Mutations in a nanobody directed at a Nocardia SnoaL-like domain-containing protein

The site on this Nocardia SnoaL-like domain-containing protein posed a problem of mixed chemistry. Acidic and basic side chains lay close together, alongside tryptophans and loops rich in glycine and proline. A binder had to accommodate both kinds of charge, cover nonpolar surface and find hydrogen-bonding partners along the backbone. All structures and outcomes described here came from computation, and no affinity was measured.

Target sequence: MPVAAADTSPMTTSTLPQQTTDSPVDQAFLAALTRRDFPAMTACLSPDVRLRGLIPPGPFDATGAEPVIDRFRGWFGGPDTFAVVDSGREHRGGKLALHWLVRMVPAHDPGAARIAEQRVFLTVDHDRITSIDLLCSGWQPAV

Starting nanobody (VHH) sequence: QVQLVESGGGLVQPGRSLRLSCAASGYTLDGFYAAWYRQAPGKQRELVASIDYEGFTDYADSVKGRFTISRDNGKNTVYLQMNSLKPEDTAVYYCNVNGKKYWGQGTQVTVSS

Predicted complex (target, then binder):
Amino acid sequence: MPVAAADTSPMTTSTLPQQTTDSPVDQAFLAALTRRDFPAMTACLSPDVRLRGLIPPGPFDATGAEPVIDRFRGWFGGPDTFAVVDSGREHRGGKLALHWLVRMVPAHDPGAARIAEQRVFLTVDHDRITSIDLLCSGWQPAV
Amino acid sequence: QVQLVESGGGLVQPGRSLRLSCAASGYTLDGFYAAWYRQAPGKQRELVASIDYEGFTDYADSVKGRFTISRDNGKNTVYLQMNSLKPEDTAVYYCNVNGKKYWGQGTQVTVSS
């Protein structure tokens, strides 16, 4: 059964700006990524944040806010048209998870669009992200 | 401190070839986007070629089939092989990495008889 429209009910009180169990910094990070606002993404990170990633070429890591954001800028900051076409967040027991599906269209070949999904697990302390564990699908052709 | 040093430019006759190099220090090119741009006098800087994280390349229509971008991760260097050069390829060529954050100082390419 598909989810009924009634399940979008106002029983989840939307008048509150934030839930006490949600971290605003994960929402800010996702929003900044969607705009490719790398300075705003940097502002979400502790100075000694750790990134550990597993991507199709193999594992990598980075430590520090600037080296971590250099990864995202290196992946998404080029001249290709960029869009986050789907995303989500989940909170479970002090761990936060985000995912996003990115679509990139080459500047000179619109028929060569490609997509990648990334999933991250975050830890947060004092409204700063302190660790990111990242999985990436790699680039796939867009259908 | 990130530095990009372009080399390989010069004056050549039409139909000849040049290979530009962009050596990076303080930034690891392996697994990241890199690009070559060019700017002719009085014109806007334009994207010439790019190579992404997984090696996918893109080229401006005016250079397709003549120019090839490549990356040598062992030497931390991005190349632009420019074949069959034309006078309209005359420009300052710039290496760019990490989105639009890091740029070299440029290398002049002049194609003239």
């Amino acid at each position: 059964m598909p989810v009924a429209a009634a399940d979008t009910s106002p029983m989840t009180t939307s008048t509150l700006p934030q839930q006490t169990t949600d971290s605003p910094v994960d929402q800010a990070f996702l929003a900044a990524l969607t705009r490719r606002d790398f300075p705003a993404m940097t502002a979400c990170l502790s100075p000694d944040v750790r990134l550990r990633g597993l991507i199709p070429p193999g594992p990598f890591d980075a430590t520090g806010a600037e080296p971590v954001i250099d990864r995202f800028r290196g992946w998404f900051g080029g001249p290709d048209t960029f869009a986050v076409v789907d995303s989500g967040r989940e909170h479970r027991g002090g761990k936060l998870a985000l995912h996003w599906l990115v679509r990139m269209v080459p500047a000179h070949d619109p028929g060569a669009a490609r997509i990648a999904e990334q999933r991250v697990f975050l830890t947060v302390d004092h409204d700063r992200i302190t660790s990111i564990d990242l999985l990436c699908s790699g680039w796939q052709p867009a259908v | 401190q990130v530095q990009l040093v372009e080399s390989g430019g010069g004056l050549v006759q039409p139909g000849r070839s040049l290979r530009l190099s962009c050596a990076a220090s303080g930034y690891t090119l392996d697994g990241f986007y890199a690009a070559w741009y060019r700017q002719a006098p009085g014109k806007q800087r334009e994207l010439v070629a790019s190579i992404d994280y997984e090696g996918f390349t893109d080229y401006a229509d005016s250079v397709k089939g003549r120019f090839t971008i490549s990356r040598d991760n062992g030497k931390n260097t991005v190349y632009l092989q420019m074949n069959s050069l034309k006078p309209e390829d005359t420009a300052v060529y710039y290496c760019n990495v990490n989105g639009k954050k890091y740029w070299g100082q440029g290398t002049q390419v002049t194609v003239s008889s």

Residues were numbered sequentially along each chain, without an antibody numbering scheme. The site included the target's helical residues D70, R73, G74 and W75, its strand residue R114, and loop residues G77 to D80, P106 to D109 and W139. In the starting model, the binder's CDR1 lay against target R71, G74, G78 and P79. CDR2 reached from target W75 and W139 past R114 to H108, while CDR3 met target E66, D70 and R73. Each variant was built on the best design so far, termed the baseline, and compared with it.

D58S+K100N gave weaker predicted binding. In CDR2, binder D58 had rested against target P106 and H108, hydrogen bonding to the H108 side chain and the backbone of A107 and H108. K100, in CDR3, had only grazed target G77. The variant could not be placed reliably on the target, so its contacts were unknown. A shorter, uncharged serine may have failed to maintain the aspartate's bonds, but the mutations were not tested separately. Neither was kept.

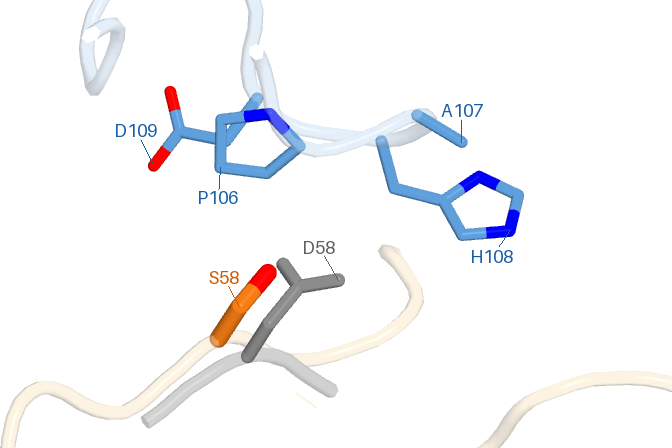
D58S beside target P106, A107, H108 and D109, with the old side chain in gray, the new one in orange and target residues in blue. Dashes in these pictures mark polar contacts in a single prediction; the discussion ignores those that don't recur across predictions.

Upon Y33D, the complex was predicted to form far less readily. The binder's CDR1 tyrosine had lain against target G78 and P79, and the aspartate variant yielded no dependable binding geometry. A carboxylate is costly to remove from water, and this glycine-proline surface probably offered little compensation. Y33 was retained.

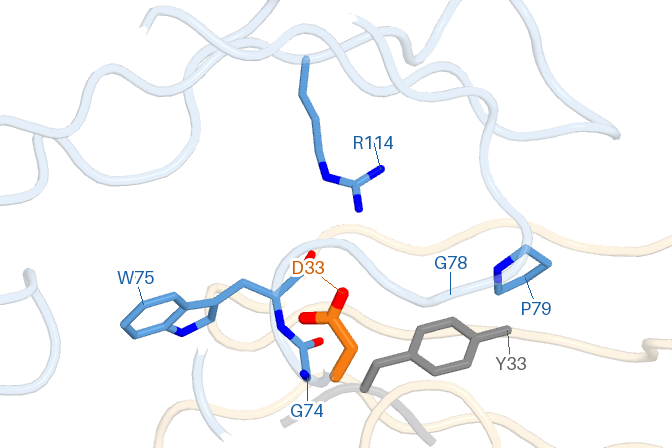
Y33D with target G74, W75, G78, P79 and R114.

Y59H was a predicted upgrade to binding. Binder Y59, in CDR2, had hydrogen bonded through its backbone to target H108, whereas the smaller histidine made only marginal contact with that residue. These contacts did not explain the gain. The variant became the baseline.

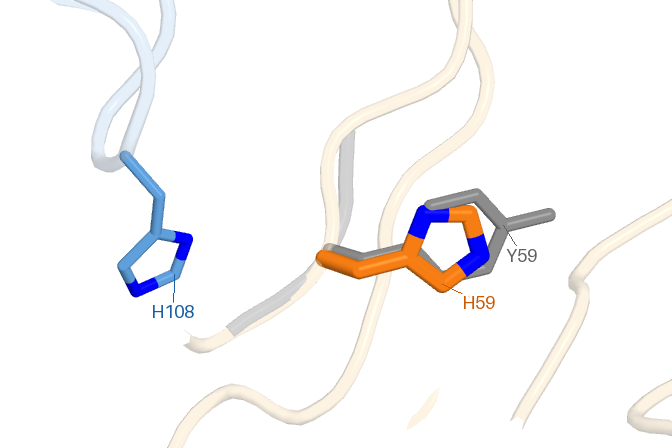
Y59H beside target H108.

With Y102F introduced, binding was expected to weaken. The binder's CDR3 tyrosine had brushed target D70, and phenylalanine had no persistent contact with the target. The hydroxyl may have suited the polar surroundings better than a bare ring, although so faint a contact was thin evidence. Y102 stayed.

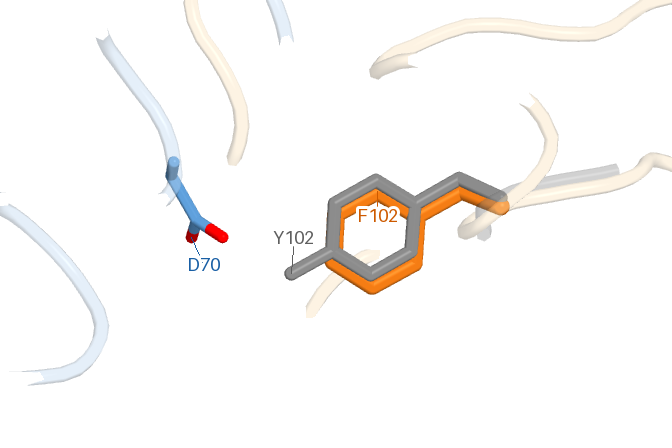
Y102F near target D70.

For Y53F+K101A, the prediction was poorer binding. In CDR2, binder Y53 had both packed against and hydrogen bonded to target W139. Phenylalanine lay against target W75 and W139 but lacked the hydrogen bond. In CDR3, K101 had formed salt bridges with target E66 and D70 while pressing against the like-charged R73. Alanine scarcely reached R73, and binder N98 also lost its hydrogen bond to that arginine. Lost polar interactions at either position could have been responsible, and both mutations were discarded.

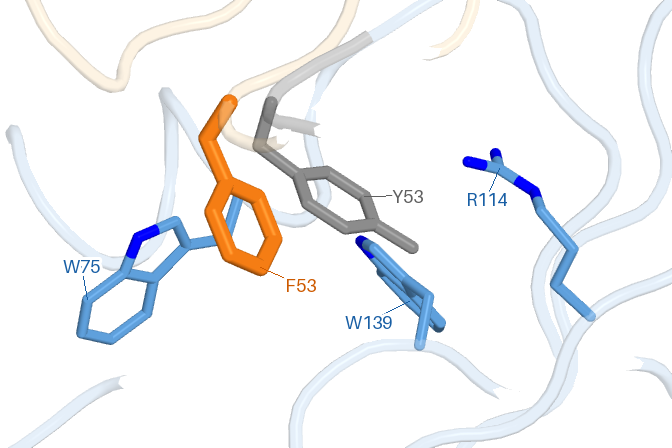
Y53F with target W75, R114 and W139.

Y33P+K101T made the modelled complex much less favorable. In this baseline, binder Y33 touched target G78 and shared a backbone-to-backbone hydrogen bond with G74, while K101 still lay among target E66, D70 and R73. No trustworthy arrangement emerged for the variant. Proline lacks an amide hydrogen and restricts the backbone, so it may have disturbed CDR1, but its effect could not be separated from that of threonine. The baseline was unchanged.

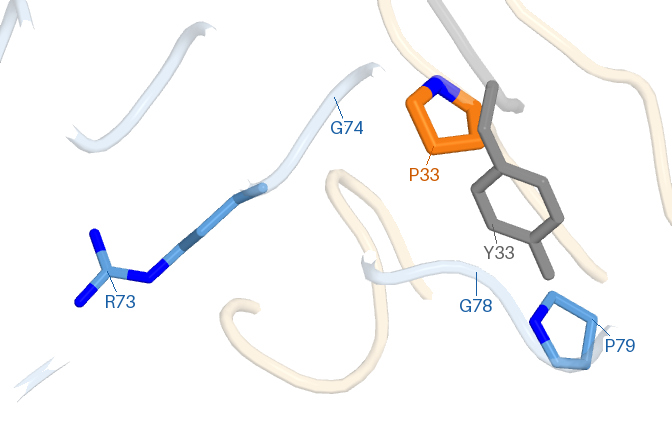
Y33P with target R73, G74, G78 and P79.

Y33S+F56R amounted to an improvement in predicted binding. Binder S33 only skimmed target G74 and G78, giving up the backbone hydrogen bond seen with tyrosine. In CDR2, F56 had lain against target R114, and arginine extended this contact to W139 despite bringing positive charges together. Elsewhere, binder F32 shifted from target R71 to D70, and S50 came against target P79. Binder E54 lost its packing against target W139, and N98 its hydrogen bond to the target D70 backbone. The interface appeared to have resettled, and this comparison could not apportion the benefit. Both mutations were carried forward.

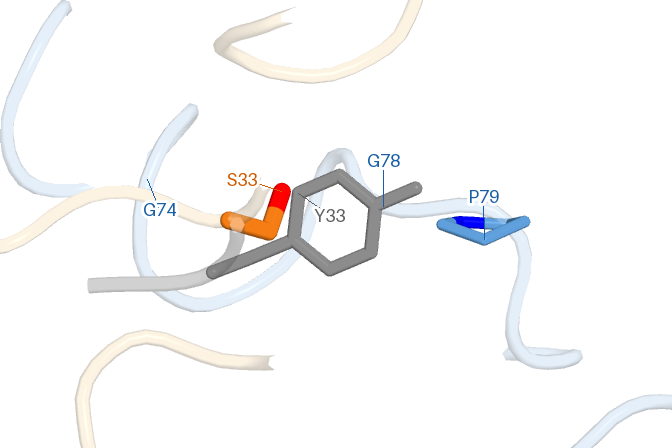
Y33S beside target G74, G78 and P79.

When S50N+D58T was introduced, predicted binding fell sharply. Both positions were in the binder's CDR2, where S50 sat against target P79 and D58 held its hydrogen bonds to the target's A107 and H108. The variant had no reliable bound model. Asparagine may have crowded the proline, and threonine could not reproduce a carboxylate. This was another unfavorable replacement of D58, though again with an accompanying mutation. Neither change was adopted.

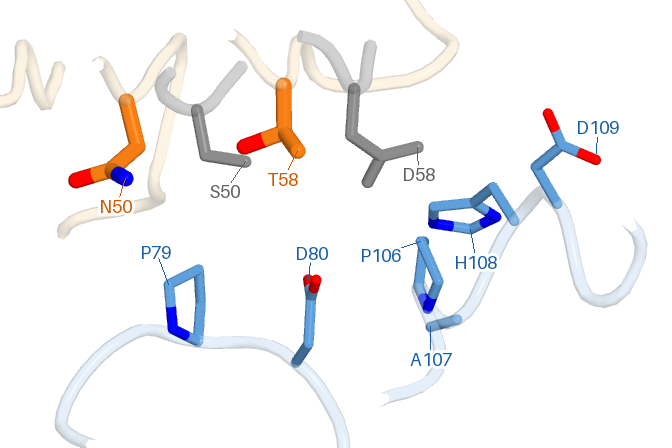
S50N+D58T with target P79, D80, P106, A107, H108 and D109.

The result for G99S was likely no change in binding. Binder G99, in CDR3, had made glancing contact with target G77 and G78. Serine settled against G77 and hydrogen bonded to the G78 backbone. The new bond may only have replaced one to water, or been offset by the loss of glycine's flexibility. G99 was retained.

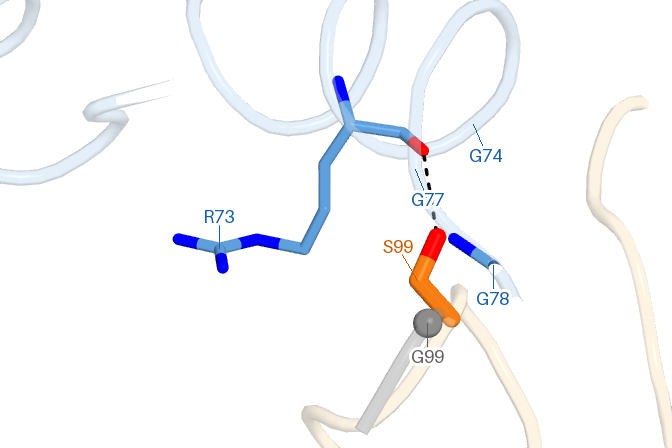
G99S with target R73, G74, G77 and G78.

Upon K101D, the complex was predicted to form far more readily. The binder's lysine had paired with target E66 and D70, but had also lain against the positive R73. Aspartate made no lasting target contact, so the gain came despite the loss of salt bridges and was not explained by any new bond at this position. Relief of repulsion from R73, or a more favorable local charge, was a possible cause. Alanine and threonine had also removed the positive charge, but their partner mutations could have masked a benefit. D101 entered the baseline.

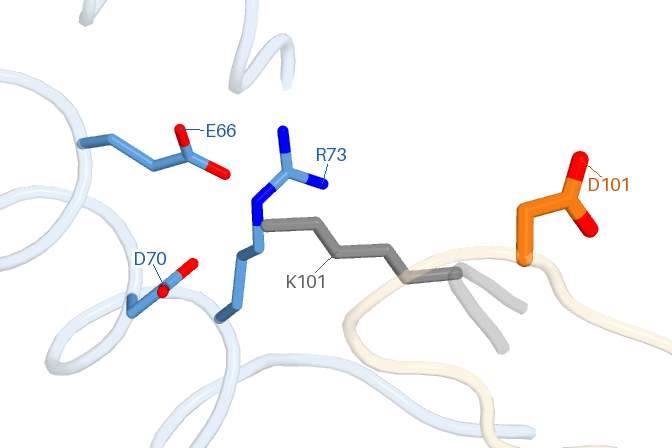
K101D with target E66, D70 and R73.

R56F was a large predicted downgrade. Binder R56 had lain against target R114 and W139, whereas the restored phenylalanine touched P106 and R114. Binder F32 lost contact with target D70 and R73, and Y53 lost its hydrogen bond to target W139. Y53 instead touched target I55 and bonded to R71, and binder S33 bonded to the target G74 backbone. This single reversion showed that arginine mattered in this background. Its reach to W139 may have held the binder in a better position, outweighing repulsion from R114. R56 was kept.

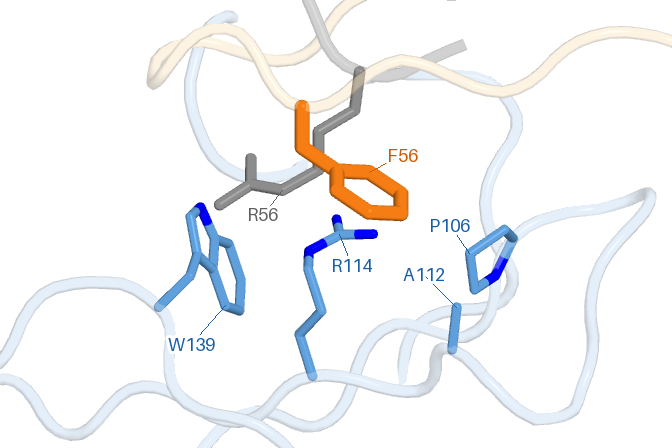
R56F with target P106, A112, R114 and W139.

With S33Y in place, binding was expected to decline. Binder S33 had lightly touched target G77 and G78, while the restored tyrosine packed against G78 and P79 and hydrogen bonded to R114. The richer contacts did not account for the poorer result. A small side chain may have let the surrounding residues fit better, although the earlier Y33D result indicated that reducing size was not sufficient. S33 remained.

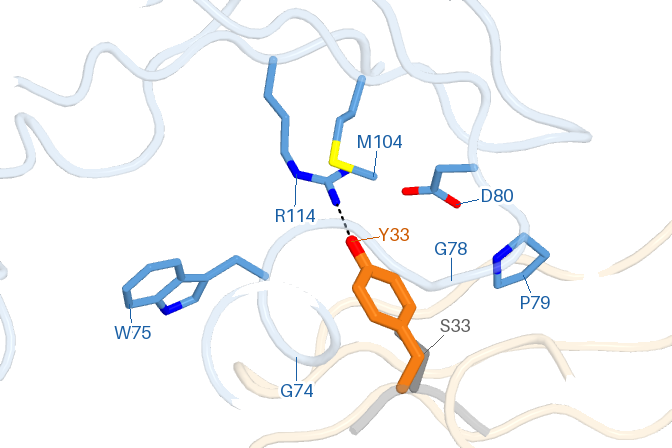
S33Y with target G74, W75, G78, P79, D80, M104 and R114.

For D52S+Y53M, the calculation indicated weaker binding. In CDR2, binder D52 had formed a salt bridge with target R114, and serine kept no consistent contact. Binder Y53 had lain against target G74 and W75 and hydrogen bonded to W139, but methionine retained only the G74 contact. Binder N98 gained a hydrogen bond to the target R73 backbone, which apparently did not compensate. Either mutation could have caused the decline, and neither was kept.

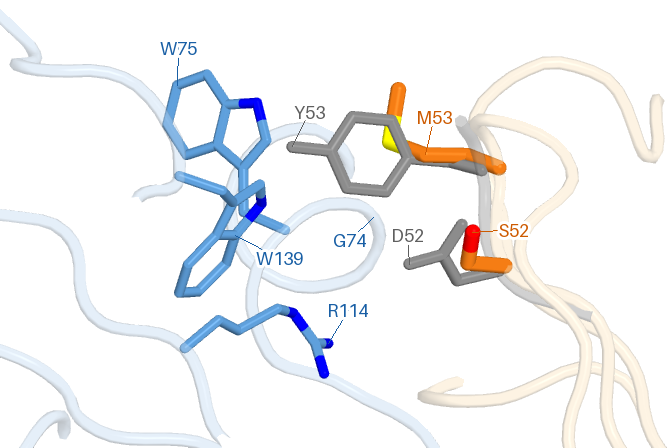
D52S+Y53M with target G74, W75, R114 and W139.

After K100R, the complex was predicted to form about as readily as before. Binder K100 had no sustained contact with the target. Arginine formed a salt bridge with target D70 but also approached R73, so attraction and repulsion may have roughly cancelled. The baseline kept its lysine.

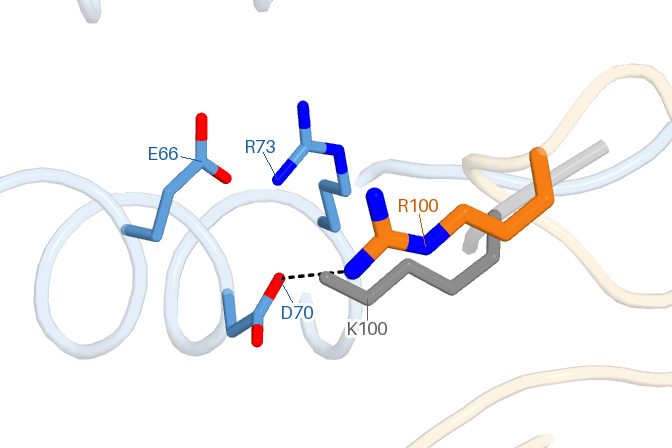
K100R with target E66, D70 and R73.

Y53S was a setback for predicted binding. Serine barely reached target G74, losing the binder tyrosine's packing against G74 and W75 and its hydrogen bond to W139. This mutation isolated position 53 and suggested that a hydroxyl was inadequate without the ring that positioned it and covered the target surface. That reading also fitted the phenylalanine and methionine variants. Y53 was retained.

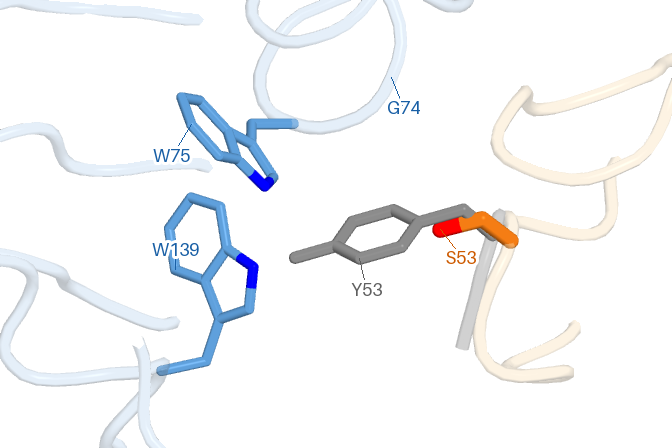
Y53S with target G74, W75 and W139.

When G99S was introduced again, now alongside D101, predicted binding stayed about the same. Binder G99 had grazed target R73, and serine grazed G77 and G78 without the hydrogen bond seen earlier. The position thus appeared to tolerate serine in both backgrounds without benefiting from it. The mutation was not adopted.

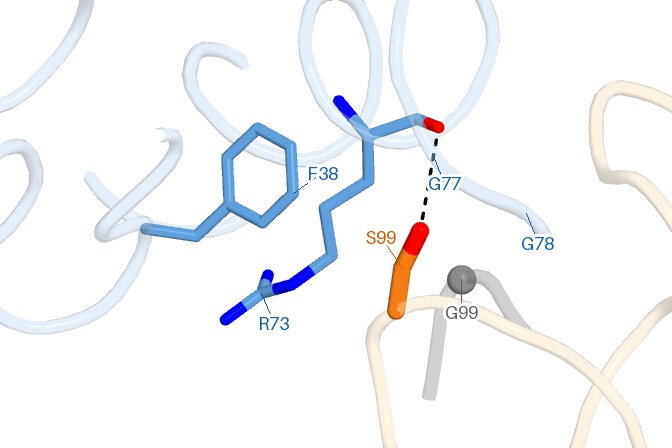
G99S with target F38, R73, G77 and G78.

The best design overall carried Y33S+F56R+Y59H+K101D. It was predicted to bind far better than the starting nanobody, and its interface was modelled with confidence.

Final sequence: QVQLVESGGGLVQPGRSLRLSCAASGYTLDGFSAAWYRQAPGKQRELVASIDYEGRTDHADSVKGRFTISRDNGKNTVYLQMNSLKPEDTAVYYCNVNGKDYWGQGTQVTVSS

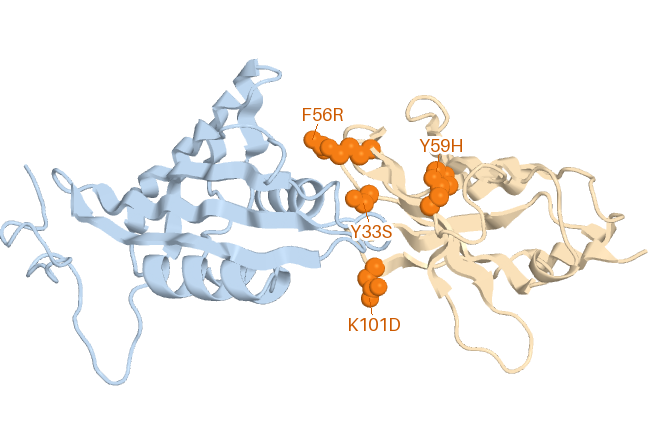
The whole final complex, with the target in pale blue, the binder in pale orange and side chains that differ from the start as orange spheres.

The predictions favored an interface carried largely by CDR2. The clearest side-chain preferences there were tyrosine at binder position 53, against target G74 and W75 and bonded to W139, and arginine at 56, spanning target R114 and W139. Aspartates at 52, paired with target R114, and at 58, bonded to the target's H108 loop, also appeared worth keeping, although they were replaced only in double mutants. Around this core, binder F32 covered target D70, R73 and G74, L47 and S50 met P79, N98 met G78, and framework residues L47, A60 and K64 contacted H108. The individual contributions of these surrounding residues were not established.

At positions with little direct contact, the predictions favored a small neutral serine at binder 33, histidine at 59, tyrosine at 102 and, strongly, aspartate over lysine at 101. They argued against aspartate and possibly proline at 33, against shortening Y53, and against returning to phenylalanine at 56. Extra bonds from binder positions 99 and 100 brought no predicted gain, and a salt bridge to target D70 was of doubtful value when it also placed a positive charge beside R73.